The target is the molybdopterin synthase sulfur carrier subunit from an unclassified Candidatus Bathyarchaeota archaeon.

Target sequence: MRVRVRYYAMAREAAGTGDEAVSLPEGSTVLDLVRALVGLHGPLEEYAFDGNGRPLDYLMFSVNDVDISGLGGFGKVLVDGDTVRVMPPIGGG

Starting minibinder: SRRMRRLLRNLARSVADSLERVDPGIAAELRRVADGEPLSLAEAKSVLDRGLAIAAAQNAAHPNDPRRVLFPELGTTEDPKFYTDFYIKNAQ

Modelled complex:
């Protein structure tokens, strides 16, 4: 399946692009996507994961403009054609 | 969510600080949002939209003024309004 990824602020700088399509196995989750994105864009790792490979509570993620905290978090299952936004917070948060 | 409300308040404070000398009236309204006053999310959005519009106009009128770099992490291709709309939408 394919998902569209949009990067914002320092995540866009870390990825080197603002927009890309990513291929994933069917049934992949947001967490699976984030690991794939770090594999594609090494500088993104420091924003996404701690030194033990656990997700940091820093980047915001949305699926089709809904924050993943309202969708069950990193375990949210993605489907073909989903848009995922990778958003570092701005404004001092 | 509580995180989104906190981020919205922090963002309002940043805009208020940048506009304090430009438009003290809108800066005061933005500080009410930042201080968690009992404004509806629609009122908070209205105040933030107006504040960002004033900041954008200030940037256009004063291209060499260093105060116009409100959110340098966004660069020139991302509109701060997208973030305020996202924070508002997800602040419930």
């Amino acid at each position: 399946m394919r998902v569209r990824v949009r990067y914002y602020a320092m995540a866009r700088e870390a990825a080197g692009t603002g927009d890309e399509a990513v291929s994933l196995p069917e049934g992949s989750t947001v967490l699976d996507l984030v690991r794939a994105l770090v594999g594609l864009h090494g500088p993104l790792e420091e924003y996404a994961f701690d030194g033990n490979g656990r997700p940091l509570d820093y980047l915001m993620f949305s699926v089709n403009d809904v924050d993943i905290s309202g969708l069950g978090g990193f375990g949210k299952v993605l489907v073909d054609g989903d848009t995922v936004r990778v958003m570092p917070p701005i404004g001092g948060g | 969510s509580r995180r989104m409300r906190r981020l919205l308040r922090n963002l309002a404070r940043s805009v208020a600080d940048s506009l304090e000398r430009v438009d003290p009236g809108i800066a005061a309204e933005l500080r009410r949002v930042a201080d968690g006053e009992p404004l509806s999310l629609a009122e908070a959005k209205s105040v933030l939209d107006r504040g960002l519009a004033i900041a954008a106009a200030q940037n256009a009128a004063h291209p060499n003024d260093p105060r116009r770099v409100l959110f340098p992490e966004l660069g020139t291709t991302e509109d701060p309004k997208f973030y305020t709309d996202f924070y508002i939408k997800n602040a419930q």

Nothing here has been tested in the lab; all structures and effects on binding are a model's predictions.

## Mutant 1

The first parent is the starting design. Its Arg3, in helix 1, forms a salt bridge with the target's Asp57 and a hydrogen bond to the Tyr58 backbone. Its Tyr83, in helix 4, lies against the target's Tyr8, Met60, Met87 and Ile90 and hydrogen-bonds to the Pro88 backbone. Does changing arginine 3 to proline and tyrosine 83 to histidine reduce predicted affinity?

Yes, sharply, and no reliable complex emerges. Proline removes a charge and histidine offers less nonpolar surface, so either could be responsible. The parent stays.

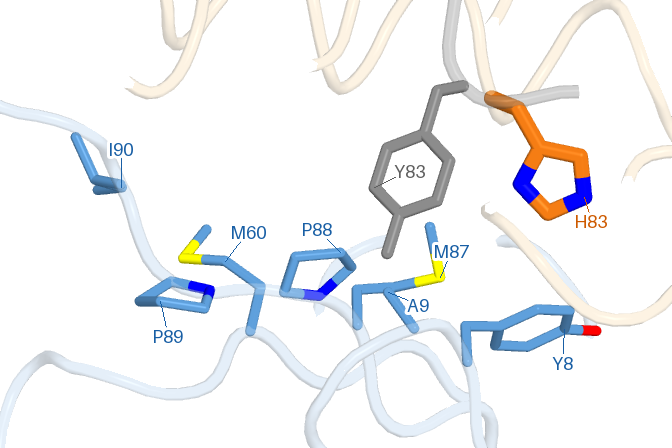
Tyrosine 83 to histidine near the target's Tyr8, Met60, Met87 and Pro88, with the old side chain gray, the new one orange and target residues blue. Each close-up shows one of several predicted models, with close polar atoms joined by dashes; a bond that most other predictions lack is treated as absent in the text.

## Mutant 2

The binder's Phe82, in helix 4, rests on the target's strand residues Tyr8, Arg85 and Met87, beside the binder's Tyr83. How does changing phenylalanine 82 to tryptophan and tyrosine 83 to phenylalanine affect affinity?

It probably lowers it, so the parent stays. Trp82 keeps the same partners, but Phe83 loses the target's Met60 and, lacking a hydroxyl, the bond to Pro88. That may explain the drop, though tryptophan's bulk could contribute.

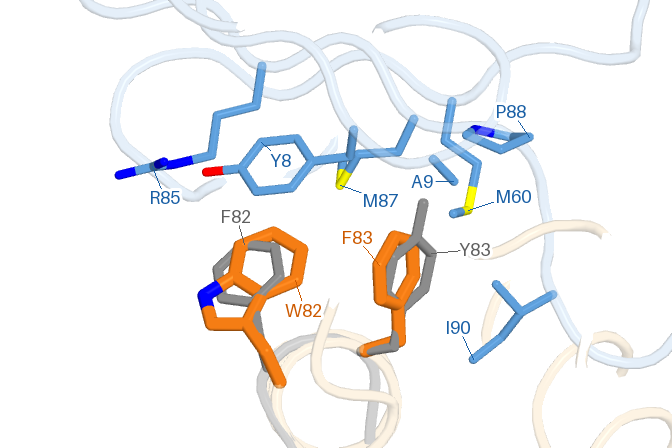
Phenylalanine 82 to tryptophan and tyrosine 83 to phenylalanine, near the target's Tyr8, Arg85, Met87 and Pro88.

## Mutant 3

In binder helix 4, Pro80 has no lasting target contact, while Phe82 meets the target's Tyr8, Arg85 and Met87. Does changing proline 80 to leucine and phenylalanine 82 to tyrosine hurt predicted binding?

No, it helps, and this becomes the parent. Leu80 reaches the target's nonpolar Ile90, while Tyr82 keeps the ring's contacts and adds a hydrogen bond to the target's Asp65. Either could supply the gain. The binder's Asn10 also picks up a bond to the target's Gly91 backbone.

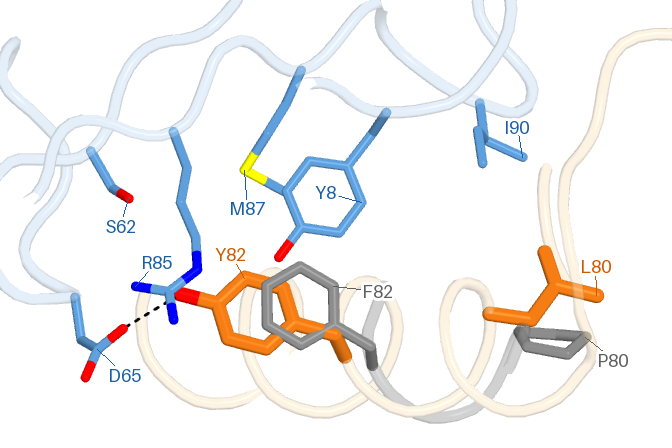
Proline 80 to leucine and phenylalanine 82 to tyrosine, with the target's Tyr8, Asp65, Met87 and Ile90.

## Mutant 4

In a binder loop, Glu73 grazes the target's Ala9 and Met10, and Gly75 has no regular partner. Tyr87, in binder helix 4, touches the target's Met60 and hydrogen-bonds to the Ile90 backbone. Does changing glutamate 73 to valine, glycine 75 to tyrosine and tyrosine 87 to methionine reduce predicted affinity?

No, it stays about the same, as does the parent. Val73 meets the target's Met10, and Tyr75 covers its Ala9 and Ile90 while bonding to the Pro88 and Pro89 backbone. The binder's Met87 only brushes the target's Met60, so gains and losses may cancel.

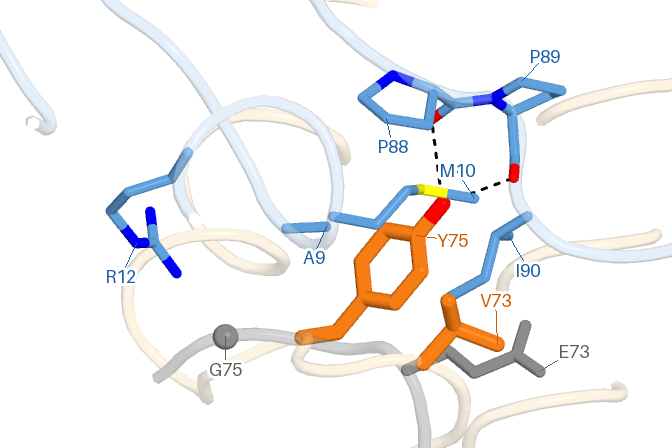
Glutamate 73 to valine and glycine 75 to tyrosine, near the target's Ala9, Met10, Pro88 and Pro89.

## Mutant 5

The binder's Tyr83 bonds to the target's Pro88, and Phe86, a helical turn later, covers the target's Met60, Ser62, Asp67 and Met87. How does changing tyrosine 83 to phenylalanine and phenylalanine 86 to threonine affect affinity?

It probably lowers it greatly, leaving no trustworthy pose, and the parent stays. Beyond the missing hydroxyl, threonine is likely too small to cover the target's methionines.

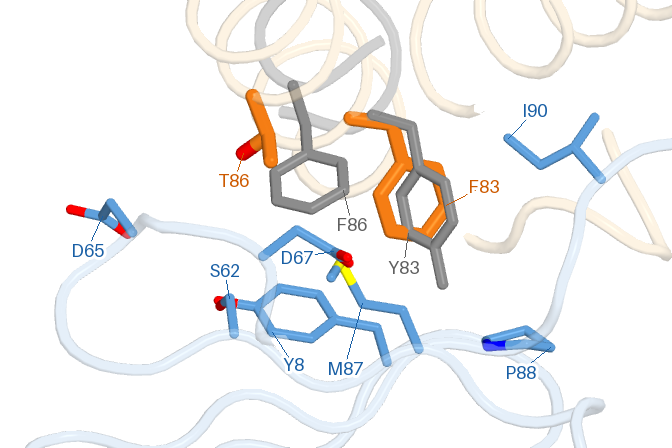
Tyrosine 83 to phenylalanine and phenylalanine 86 to threonine, near the target's Ser62, Met87 and Pro88.

## Mutant 6

In binder helix 1, Asn10 bonds to the target's Gly91 and Leu11 touches its Ile90, as does the binder's Tyr83. Does changing asparagine 10 to leucine, leucine 11 to glutamate and tyrosine 83 to glycine hurt predicted binding?

Yes, badly, with no dependable placement, so the parent stays. Glutamate brings charge to a nonpolar contact, glycine removes a central ring, and leucine's side chain cannot hydrogen-bond; any could matter.

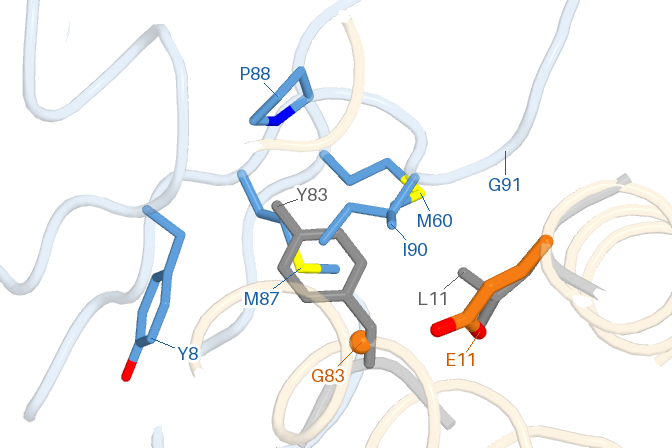
Leucine 11 to glutamate and tyrosine 83 to glycine, near the target's Tyr8, Met87 and Ile90.

## Mutant 7

The binder's Glu73 skims the target's Ala9 and Met10, while Tyr83 and Tyr87 bond to the target backbone at Pro88 and Ile90. Does changing glutamate 73 to leucine, tyrosine 83 to phenylalanine and tyrosine 87 to lysine reduce predicted affinity?

Yes, steeply; the model cannot dock it with confidence, and the parent stays. Both hydroxyls are gone, and lysine's charge may sit poorly beside the target's Met60.

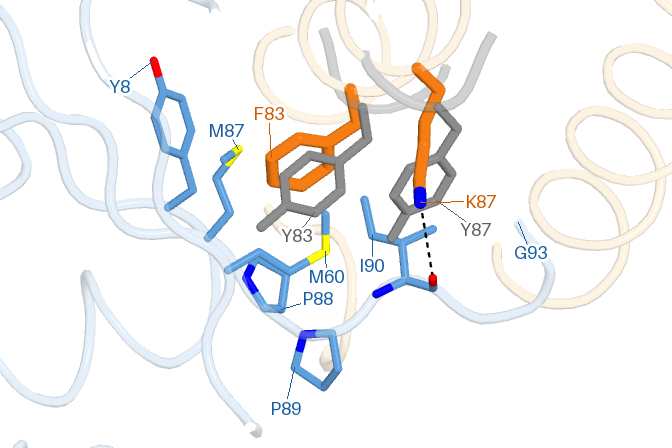
Tyrosine 83 to phenylalanine and tyrosine 87 to lysine, near the target's Met60, Pro88 and Ile90.

## Mutant 8

Met4, in binder helix 1, grazes the target's Met60 and Asp67, while the binder's Tyr87 engages Met60 and Ile90 on the target. How does changing methionine 4 to tyrosine and tyrosine 87 to leucine affect affinity?

It probably lowers it a great deal, so the parent stays. Tyr4 hydrogen-bonds to the target's Asp67, but Leu87 hardly reaches Met60, and bonds to the target's Ile90, Gly91 and Asp65 disappear. One new bond apparently cannot offset these losses.

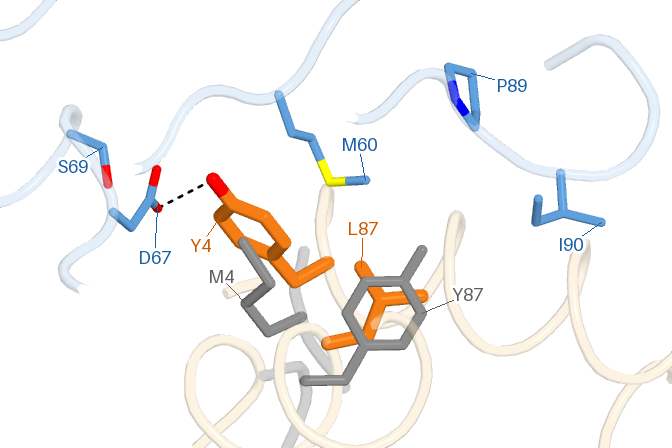
Methionine 4 to tyrosine and tyrosine 87 to leucine, near the target's Met60, Asp67 and Ile90.

## Mutant 9

The binder's Phe86 and Tyr87 both lean on the target's Met60. Does changing phenylalanine 86 to leucine and tyrosine 87 to phenylalanine hurt predicted binding?

Yes, it does, and the parent stays. Leu86 touches the target's Asp65 and Met87 but loses Met60, Ser62 and Asp67. Phe87 meets the target's Met60 and Ile90 without hydrogen bonding, and the binder's Tyr83 loses its bond to Pro88. A flat ring at 86 may help seat its neighbors.

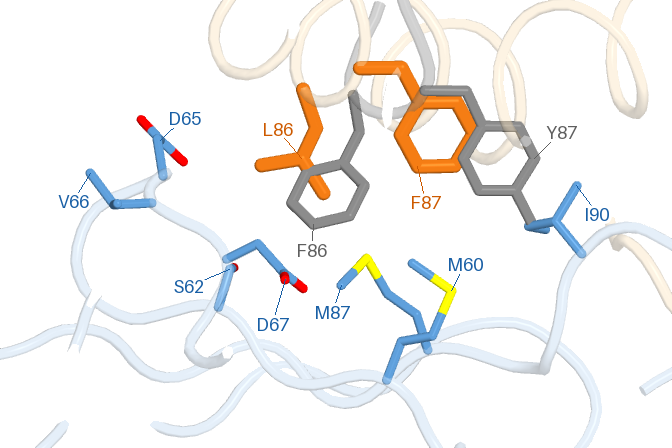
Phenylalanine 86 to leucine and tyrosine 87 to phenylalanine, near the target's Met60, Asp65 and Met87.

## Mutant 10

Leu7, in binder helix 1, touches the target's Pro89, and the binder's Tyr87 bonds to the adjacent Ile90. Does changing leucine 7 to proline and tyrosine 87 to phenylalanine reduce predicted affinity?

Yes, it falls, and the parent stays. Pro7 loses touch with the target and may distort its helix. Phe87 again offers only nonpolar contact, and the binder's Asn10 loses its bond to the target's Gly91.

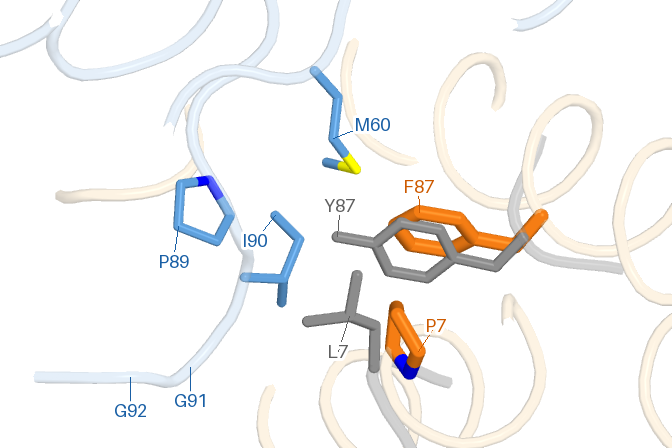
Leucine 7 to proline and tyrosine 87 to phenylalanine, near the target's Met60, Pro89 and Ile90.

## Mutant 11

Along binder helix 4, Tyr83 and Tyr87 bond to the target's backbone, and Asn90 just reaches the target's Asp67. How does changing tyrosine 83 to phenylalanine, tyrosine 87 to methionine and asparagine 90 to tyrosine affect affinity?

It probably lowers it severely, with no credible complex, so the parent stays. Methionine 87 is tolerated in mutant 4, where Tyr75 adds backbone bonds; here both hydroxyls may go uncompensated.

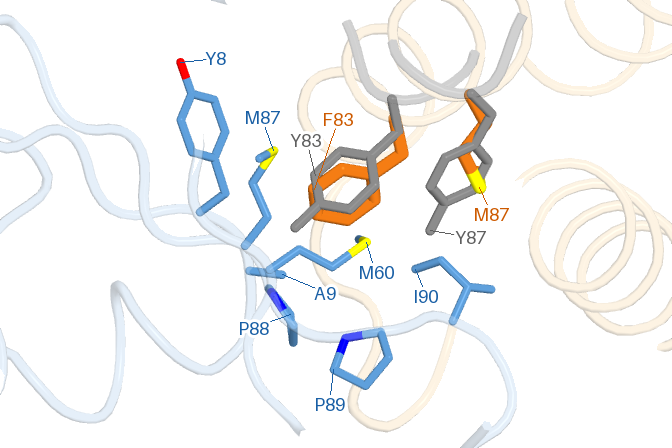
Tyrosine 83 to phenylalanine and tyrosine 87 to methionine, near the target's Met60, Pro88 and Ile90.

## Mutant 12

The binder's Leu7, Leu80 and Tyr87 rest on the target's Pro89, Ile90 and Met60, respectively. Does changing leucine 7 to methionine, leucine 80 to asparagine and tyrosine 87 to arginine hurt predicted binding?

Yes, heavily, and its position becomes uncertain. Methionine is a conservative swap, so the likelier causes are polar asparagine and charged arginine facing nonpolar partners. The parent stays.

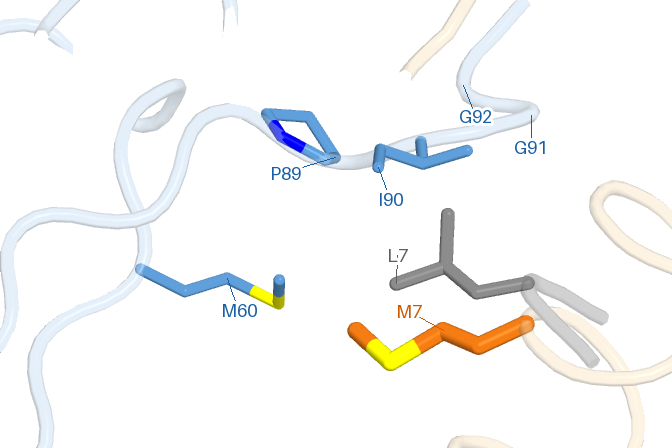
Leucine 7 to methionine, overlaid on the parent's pose near the target's Met60, Pro89 and Ile90.

## Mutant 13

The binder's Tyr83 and Phe86 together cover the target's Met60 and Met87. Does changing tyrosine 83 to glutamine and phenylalanine 86 to methionine reduce predicted affinity?

Yes, drastically, and no convincing pose remains. Flexible chains probably cannot reproduce the broad surfaces of the rings. The parent stays.

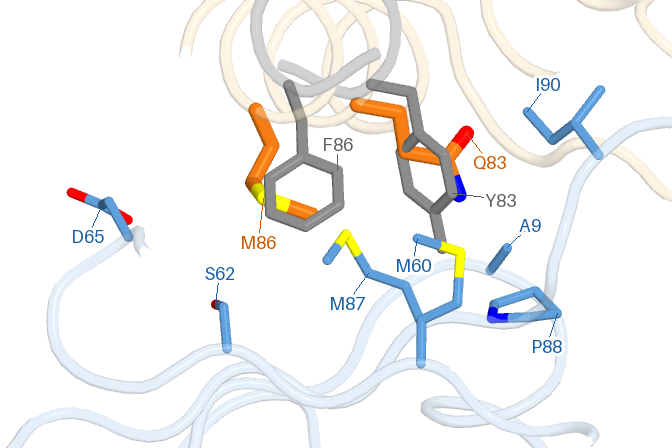
Tyrosine 83 to glutamine and phenylalanine 86 to methionine, near the target's Met60, Met87 and Pro88.

## Mutant 14

The binder's Glu73 grazes the target's Ala9 and Met10, its Gly75 has no lasting contact, and its Asn90 brushes the target's Asp67. How does changing glutamate 73 to glycine, glycine 75 to alanine and asparagine 90 to glutamine affect affinity?

It probably raises it, and this becomes the parent. Gly73 forms a backbone-to-backbone hydrogen bond with the target's Met10, while Ala75 skims its Ala9 and Ile90. The longer Gln90 bonds to the target's Asp65 backbone and lies against Asp67. A resettled loop and extra reach may both help, even though bonds to the target's Ile90 and Gly91 are lost.

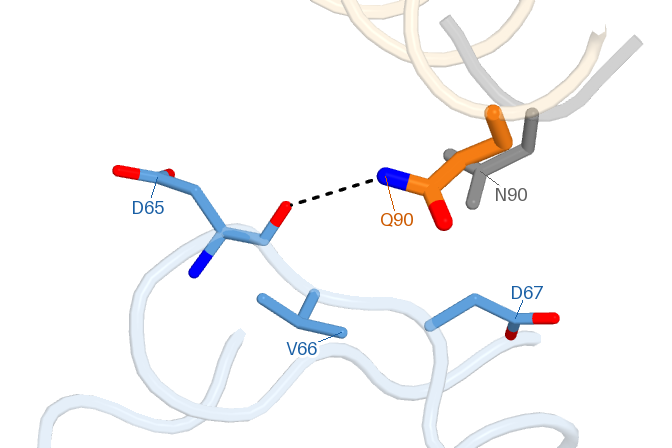
Asparagine 90 to glutamine beside the target's Asp65, Val66 and Asp67.

## Mutant 15

The binder's Ala75 lightly touches the target, its Tyr83 bonds to the target's Pro88, and its Gln90 to the target's Asp65. Does changing alanine 75 to tryptophan, tyrosine 83 to valine and glutamine 90 to methionine hurt predicted binding?

Yes, it hurts, and the parent stays. Val83 retains only the target's Ile90, and Met90 loses the hydrogen bond. Trp75 spreads over the target's Tyr8, Ala9, Pro88 and Ile90, perhaps partly replacing the missing ring.

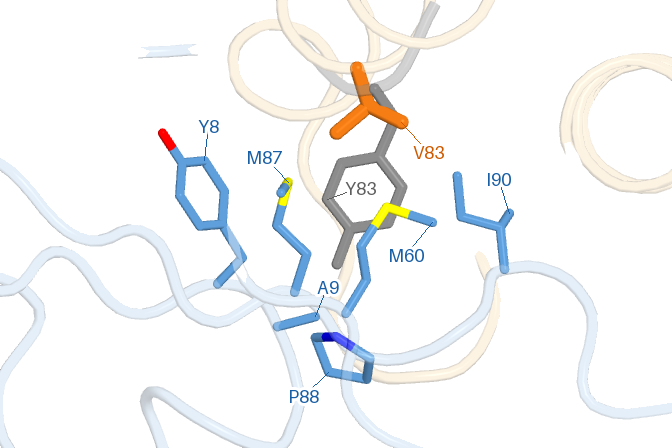
Tyrosine 83 to valine near the target's Tyr8, Met60, Pro88 and Ile90.

## Mutant 16

Neither Ala12, in binder helix 1, nor Gly51, in helix 3, has a persistent target contact. Does changing alanine 12 to leucine and glycine 51 to alanine reduce predicted affinity?

Yes, greatly, so the parent stays. Neither new residue engages the target, and contacts elsewhere shift, including loss of the bond to the target's Met10. The contacts alone do not explain so large a drop; added bulk may disturb the binder's fold.

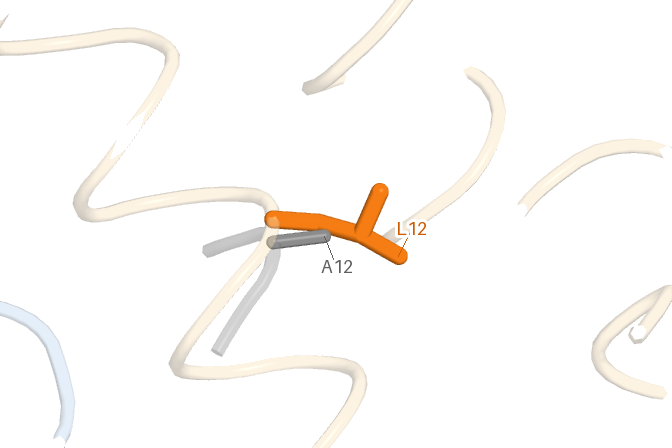
Alanine 12 to leucine, with no target residue close enough to draw.

## Mutant 17

The binder's Arg3 now forms a salt bridge with the target's Asp67, its Tyr82 bonds to the target's Asp65, and its Tyr87 touches the target's Met60. How does changing arginine 3 to tyrosine, tyrosine 82 to leucine and tyrosine 87 to aspartate affect affinity?

It probably lowers it sharply, with no reliable pose, and the parent stays. Losing a charge pair and a hydroxyl, or placing an acid against methionine, could each contribute.

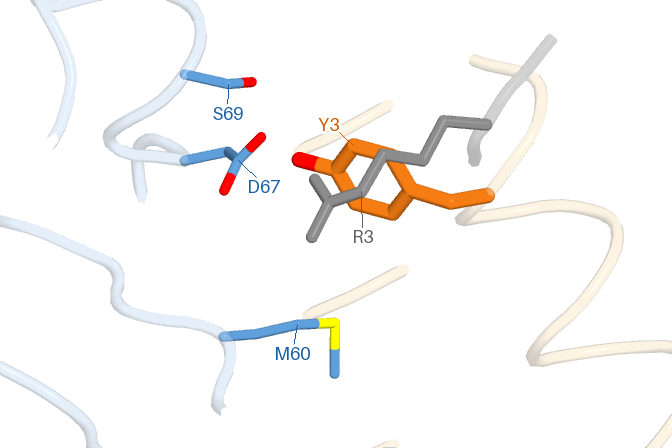
Arginine 3 to tyrosine, overlaid on the parent's pose near the target's Met60, Asp67 and Ser69.

## What the target wants

The best design is mutant 14, which also carries the mutations of mutant 3. It is predicted to bind far better than the starting design, with a confidently modelled interface.

Final sequence: SRRMRRLLRNLARSVADSLERVDPGIAAELRRVADGEPLSLAEAKSVLDRGLAIAAAQNAAHPNDPRRVLFPGLATTEDLKYYTDFYIKQAQ

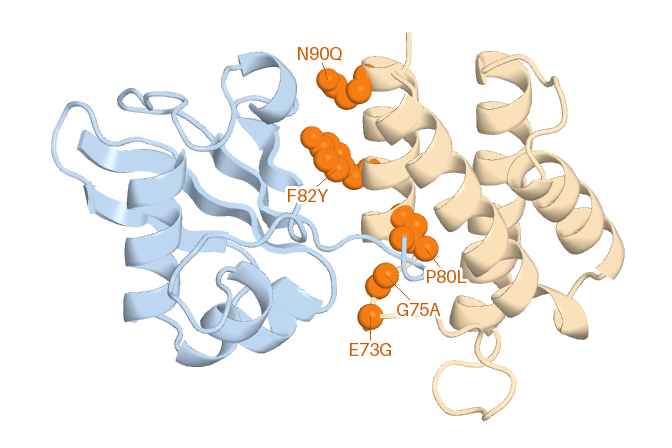
The final complex, with the target pale blue, the binder pale orange and side chains that differ from the start as orange spheres.

The predictions favor aromatic residues on binder helix 4 over the target's Tyr8, Met60 and Met87: tyrosine at 82 to reach the target's Asp65, tyrosine at 83 to bond to its Pro88 backbone, phenylalanine at 86 and tyrosine at 87. Every mutant that replaces binder residue 83 or 86 fares worse, although always alongside other mutations.

Around this core, they favor binder leucines at 11 and 80 against the target's Ile90, and glycine at 73 beside its Met10. On the polar rim, the binder's Arg3 and Gln90 suit the target's Asp67 and Asp65, and the binder's Asp79 pairs with the target's Arg12. They disfavor shrinking the central rings, placing charges against the target's Met60 or Ile90, putting proline in helix 1, and enlarging binder residues 12 and 51 together.